A binder for this site on a spirochaete L-rhamnose mutarotase has to satisfy mixed chemistry. Greasy side chains on the target's strands lie beside helices rich in polar groups and a loop carrying both aromatic and charged residues. The problem is to cover apolar surface without stripping water from polar groups that then find no partner.

Target sequence: MQRLALCYRAIPEKKAEYIKAHKEIWPEITRGLKEAGCHEMTIFLRGNNLFLYALIDDIEEFNRIRSRDPFYHKWNDWMNKLLEAPFDQEEAGAFAKMEEIWRFDAKELK

Starting nanobody: QVQLQESGGGLVQAGGSLRLSCAASGNKEDLAVMGWYRQAPGKEREFVAAINIFEITGYADSVKGRFTISRDNAKNTVYLQMNSLKPEDTAVYYCASDNGKYWGQGTQVTVSS

In silico complex, binder last:
């Protein structure tokens, strides 16, 4: 089980469209996430900055499974039109992966 | 540990094309975001392009419309298709993963006028 955290930005004029697209998520996308071993995925927004967290069985296997799904590619093509280059180019370059610096899991107690 | 191996660099005339490849091996978790940087002699290393697990891409303004990043997850390989090359694109091109945590050794691209 692997945790993935990404950050990126919405184009300011496209932000409302991005939010609506997720509120009206295609059933094929959520079904595909489950079939590819994604247990949880959340996207947070502040200003134009987006933060994605996901819990996935195996990221490499997830990539293989999802890359065969034409709805995955259609969805990603649409999202690319709504998003800017990766977050924080001045500090971290254009890469959007966030480092996990701390985690608490109550299941490890008792 | 992730190991990154670039290939595909070389000498090309202005207006030409090259395709760079970056093969990745090692820790699977470090393959969620991959990209390309470049460094010309006497200049700072600069961002070129990046792609994440969801195929979301980003490009430096200087290469938009000319360069295309893609990935082949079956081969754990990232590609940079460089078209309409200019002499100012001459640099050592580095593959990087995970916000520059891992770097390849670089491949030289030289564009002659």
């Amino acid at each position: 089980m692997q945790r993935l955290a990404l950050c990126y930005r919405a184009i300011p004029e496209k932000k409302a469209e991005y939010i609506k697209a997720h509120k009206e998520i295609w059933p094929e996308i959520t079904r595909g996430l489950k079939e590819a071993g994604c247990h949880e995925m959340t996207i947070f927004l502040r200003g134009n900055n987006l933060f994605l967290y996901a819990l996935i069985d195996d990221i490499e296997e997830f990539n293989r499974i999802r890359s065969r799904d034409p709805f995955y590619h259609k969805w990603n093509d649409w999202m690319n039109k709504l998003l800017e280059a990766p977050f924080d180019q001045e500090e971290a370059g254009a890469f959007a992966k966030m480092e996990e610096i701390w985690r608490f899991d109550a299941k490890e107690l008792k | 540990q992730v190991q990154l191996q670039e290939s595909g660099g070389g000498l090309v005339q202005a207006g030409g094309s090259l395709r760079l490849s970056c093969a990745a091996s090692g820790n699977k978790e470090d393959l969620a975001v991959m990209g390309w940087y470049r460094q010309a002699p006497g200049k700072e290393r600069e961002f070129v392009a990046a792609i994440n697990i969801f195929e979301i891409t980003g490009y430096a303004d200087s290469v938009k419309g000319r360069f295309t990043i893609s990935r082949d997850n079956a081969k754990n390989t990232v590609y940079l298709q460089m078209n309409s090359l200019k002499p100012e694109d001459t640099a050592v091109y580095y593959c990087a993963s995970d916000n520059g945590k891992y770097w390849g050794q670089g491949t030289q691209v030289t564009v002659s006028s």

Residues are numbered sequentially along each chain, not by an antibody scheme. All structures and binding effects here are computed, and none is measured. Each variant makes one replacement in the binder and is compared with the parent, the best design up to that point.

## Position 29, proline

Q: Say whether p.Glu29Pro, in CDR1, hurts or helps binding to the target.

A: It is predicted to help, and the variant becomes the parent. Glu29 hydrogen-bonds to target Gln2, whereas proline only grazes target Glu60. Next door, however, binder Asp30 gains packing against target Ile59 and a backbone hydrogen bond to target Asn63. Proline restricts the backbone, so a better-set loop may outweigh the lost bond.

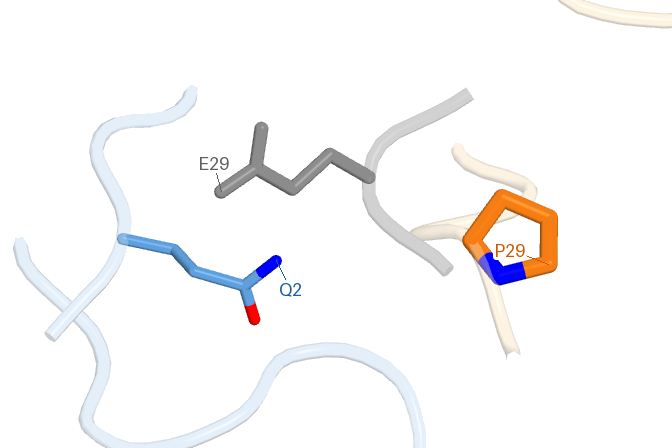
The p.Glu29Pro replacement near target Gln2, with the old side chain gray, the new one orange and target residues blue. Each close-up shows one of several predicted models, with close polar atoms joined by dashes; the description keeps to bonds found in a majority of the models.

## Position 28, methionine

Q: Estimate whether p.Lys28Met, in CDR1, improves, impairs or maintains binding.

A: It likely impairs binding, and the parent stays. Lys28 only brushes target Glu60, while methionine packs against both Ile59 and Glu60. But binder Asp30 loses its new contacts, and a positive charge disappears from beside an acidic residue. Either could cancel the benefit of extra packing.

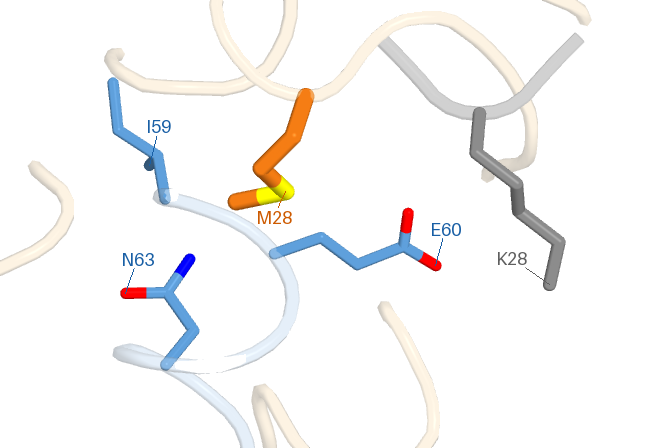
The p.Lys28Met replacement beside target Ile59, Glu60 and Asn63, with the old binder laid onto the new pose.

## Position 54, serine

Q: Would p.Phe54Ser, in CDR2, hurt how this binder sticks to the target?

A: Yes, it is predicted to hurt badly, so Phe54 remains. Its ring nestles among target Leu4, Leu6, Met41, Leu52, Phe62 and Tyr72, and its backbone hydrogen-bonds to target Asn76. With serine, no reliable binding pose emerges. A small polar side chain presumably leaves this hydrophobic pocket unfilled.

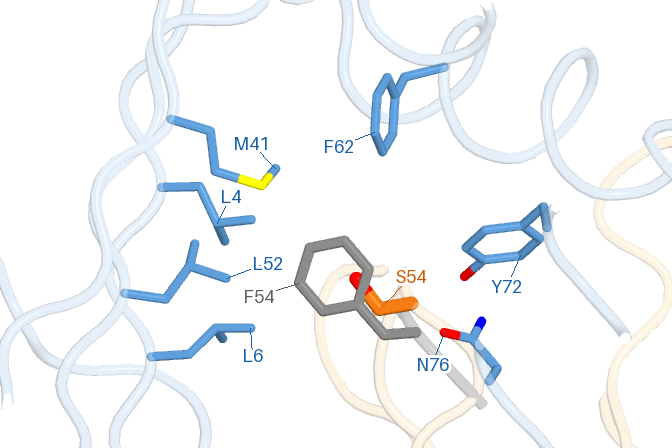
The p.Phe54Ser replacement among target Leu4, Leu6, Met41, Leu52, Phe62 and Tyr72.

## Position 56, leucine

Q: Does p.Ile56Leu, in CDR2, hurt or help binding?

A: It helps in the prediction and is carried forward. Both side chains touch target Asn80 and Leu83, but leucine trades Met79 and Pro86 for Phe95. Binder Phe54 and Glu55 gain hydrogen bonds to target Asn80 and Asn76, respectively, while binder Thr57 loses one to Asn80. Moving the branch away from the backbone may seat the loop better against this helix.

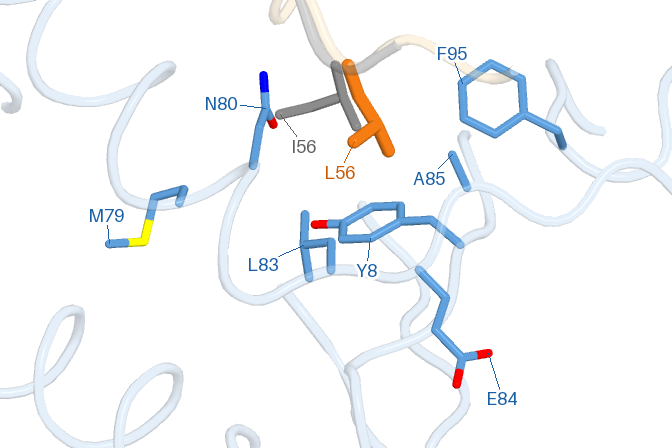
The p.Ile56Leu replacement with target Met79, Asn80, Leu83 and Phe95.

## Position 33, histidine

Q: Estimate whether p.Val33His, in CDR1, improves, impairs or maintains binding.

A: It likely impairs binding, so valine stays. Either residue packs against target Ala96, and nothing else changes. The contacts do not explain the result, though a larger, polar ring could be harder to accommodate.

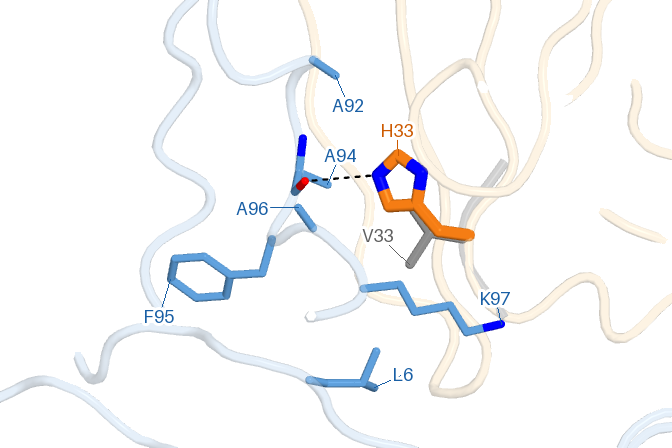
The p.Val33His replacement near target Phe95, Ala96 and Lys97.

## Position 100, proline

Q: Would p.Gly100Pro, in CDR3, hurt how the binder sticks?

A: No, it is expected to help, and this variant is the new parent. Glycine makes no lasting contact, while proline rests on target Gly93 and Phe95. Binder Phe47 also reaches Phe95, and the backbone of binder Lys28 gains a hydrogen bond to target Gln2. Proline plausibly supplies both an apolar face and a stiffer loop.

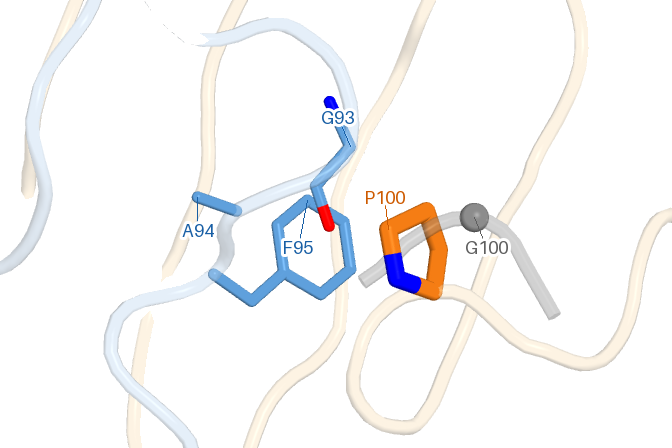
The p.Gly100Pro replacement beside target Gly93, Ala94 and Phe95.

## Position 30, phenylalanine

Q: Say whether p.Asp30Phe, in CDR1, hurts or helps binding.

A: It hurts greatly in the model and is dropped. Asp30 forms a salt bridge with target Lys97, whereas phenylalanine packs against target Ile59. Hydrogen bonds from binder Lys28 to target Gln2 and from binder Asn73 to target Asn63 also vanish. Hydrophobic contact seems a poor substitute for the charge pair.

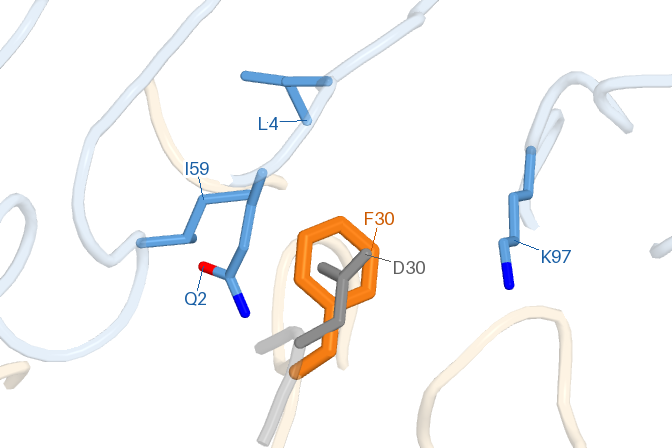
The p.Asp30Phe replacement with target Gln2, Leu4, Ile59 and Lys97.

## Position 53, lysine

Q: Estimate the effect of p.Ile53Lys, in CDR2, on binding.

A: It likely impairs binding severely, and the parent stands. Ile53 lies against target Leu4, Phe62 and Asn63, with a backbone hydrogen bond to Tyr72. The lysine variant yields no trustworthy pose, probably because burying a charge in these largely apolar surroundings is costly.

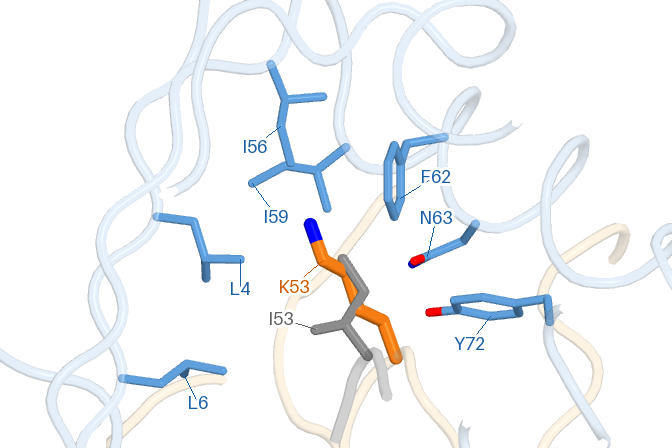
The p.Ile53Lys variant laid onto the parent's pose, near target Leu4, Phe62, Asn63 and Tyr72.

## Position 96, isoleucine

Q: Would p.Ala96Ile, in CDR3, hurt binding?

A: Yes, it is predicted to hurt, so alanine is kept. Both residues touch target Phe95, and the added bulk finds no new partner. Farther away, the binder loses contacts with target Gln2, Glu60 and Asn63, suggesting that the larger side chain nudges it out of place.

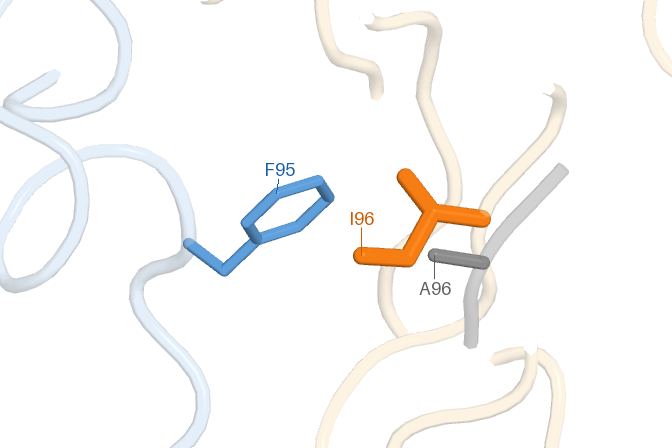
The p.Ala96Ile replacement next to target Phe95.

## Position 53, tryptophan

Q: Does p.Ile53Trp, in CDR2, hurt or help binding?

A: By prediction it hurts, and isoleucine stays. Tryptophan keeps target Leu4, Phe62 and the backbone bond to Tyr72, gives up Asn63, and reaches Leu6, Met41 and Leu52. Binder Phe54 meanwhile loses Met41, Leu52 and Tyr72, shifting toward target Tyr8 and Leu83. The two rings appear to compete for one pocket, so position 53 probably needs moderate size as well as apolar character.

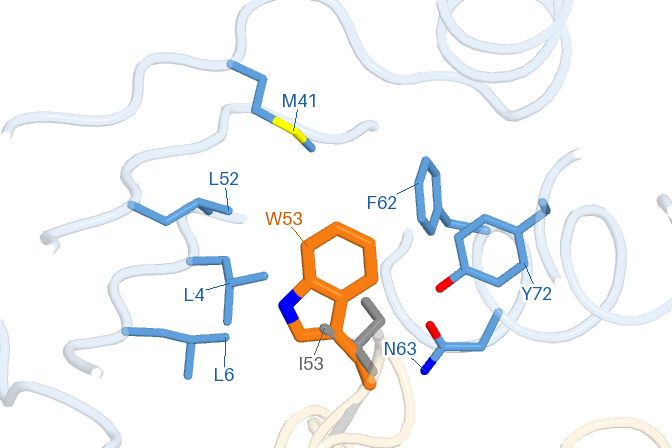
The p.Ile53Trp replacement among target Leu4, Leu6, Met41, Leu52 and Phe62.

## Position 99, leucine

Q: Estimate whether p.Asn99Leu, in CDR3, improves, impairs or maintains binding.

A: It likely maintains binding, and the parent is unchanged. Asn99 leans on target Lys97, and leucine does likewise while adding target Glu99. These charged neighbors may offer little reward for a greasier side chain.

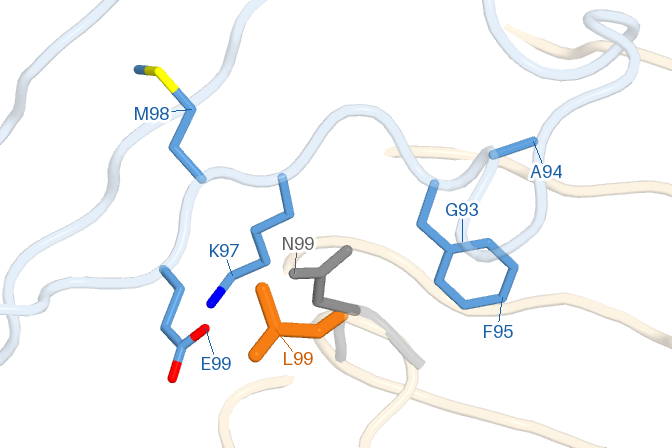
The p.Asn99Leu replacement near target Lys97, Met98 and Glu99.

## Position 52, glutamate

Q: Would p.Asn52Glu, in CDR2, hurt how the binder sticks?

A: No, it likely has no real effect, and it is not adopted. Asn52 just skims target Leu6, while glutamate packs against target Tyr8 and hydrogen-bonds to it. The new bond may only repay the cost of drawing a carboxylate out of water.

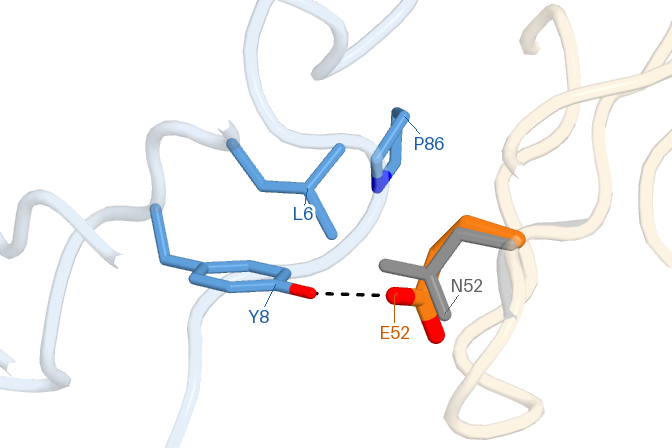
The p.Asn52Glu replacement with target Leu6, Tyr8 and Pro86.

## Position 96, leucine

Q: Say whether p.Ala96Leu, in CDR3, hurts or helps binding.

A: The computed effect is harmful, so alanine remains. Alanine packs against target Phe95, but leucine holds no consistent contact. The same links to target Gln2, Glu60 and Asn63 disappear as with isoleucine, despite a new salt bridge from binder Lys28 to target Asp58. Together, the two variants point to limited room here.

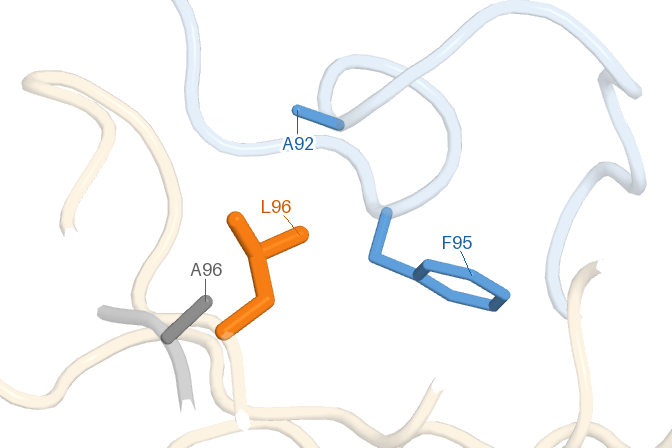
The p.Ala96Leu replacement near target Ala92 and Phe95.

## Position 35, histidine

Q: Estimate whether p.Gly35His, in CDR1, improves, impairs or maintains binding.

A: It likely impairs binding, and glycine is retained. Gly35 lightly touches target Phe95, and histidine makes similarly faint contact with target Ala92. Phe95 loses binder Phe47 and meets binder Asn52 and Leu56 instead. Glycine may leave space that lets the target ring settle more favorably.

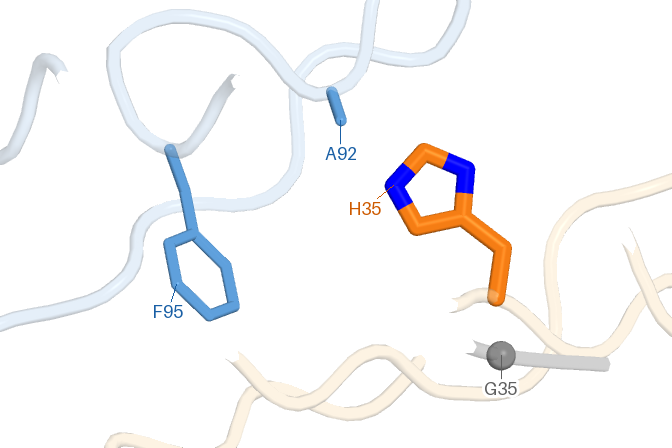
The p.Gly35His replacement beside target Ala92 and Phe95.

## Position 100, serine

Q: Would p.Pro100Ser, in CDR3, hurt binding?

A: Yes, weaker binding is predicted, and proline stays. Serine gives up proline's packing on target Gly93 and Phe95, and binder Phe47 and Ala50 also lose Phe95. Like glycine, serine makes no stable contact, which supports a role for the rigid, apolar ring.

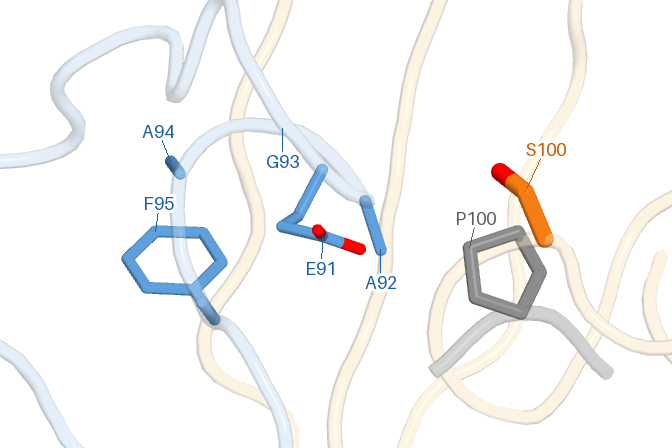
The p.Pro100Ser replacement near target Gly93, Ala94 and Phe95.

## Position 98, glutamine

Q: Does p.Asp98Gln, in CDR3, hurt or help binding?

A: It is expected to hurt, so the parent is kept. Asp98 packs against target Lys97 and forms a salt bridge with it, while neutral glutamine hydrogen-bonds to that residue's backbone. Binder Phe47 and Ala50 also lose target Phe95. The charge pair may help hold this target loop against the binder.

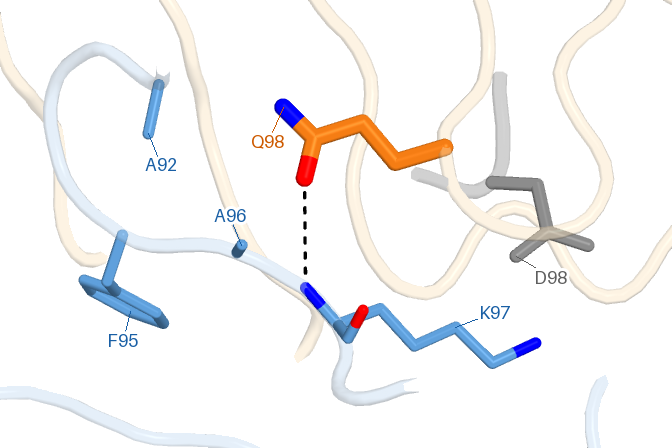
The p.Asp98Gln replacement with target Phe95, Ala96 and Lys97.

## What the target asks of a binder

The best design carries p.Glu29Pro/p.Ile56Leu/p.Gly100Pro. It is predicted to bind far better than the starting nanobody, with a confidently modelled interface.

Final sequence: QVQLQESGGGLVQAGGSLRLSCAASGNKPDLAVMGWYRQAPGKEREFVAAINIFELTGYADSVKGRFTISRDNAKNTVYLQMNSLKPEDTAVYYCASDNPKYWGQGTQVTVSS

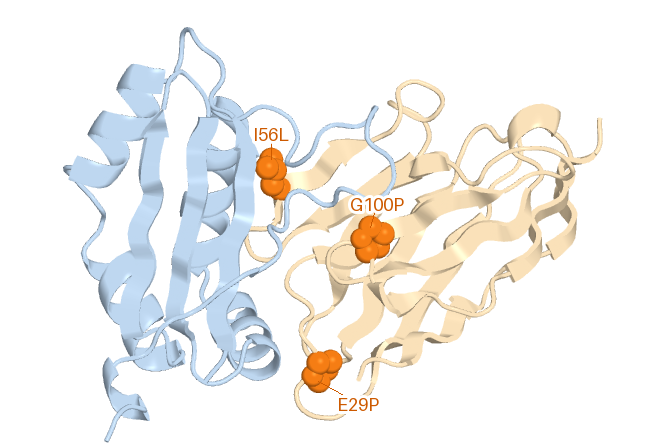
The final complex, with the target pale blue, the binder pale orange and side chains that differ from the start shown as orange spheres.

The predictions favor a hydrophobic pair in CDR2: a medium aliphatic side chain at binder position 53 against target Leu4 and Phe62, and an aromatic ring at 54 among target Leu6, Met41, Leu52 and Tyr72. Leucine is preferred to isoleucine at binder position 56, beside target Asn80.

Around target Phe95, they favor small residues at binder positions 33, 35 and 96, with proline at 100. Target Lys97 is best met by the acidic side chains at binder positions 30 and 98. In CDR1, lysine at 28 and proline at 29 are preferred, while binder positions 52 and 99 tolerate the alternatives tried.

The changes predicted to cost most are a small polar residue at binder position 54, a positive charge at 53 and an aromatic ring in place of the acid at 30. The predictions also disfavor extra bulk at 53 or around target Phe95, where a larger side chain can disturb the contacts its neighbors make.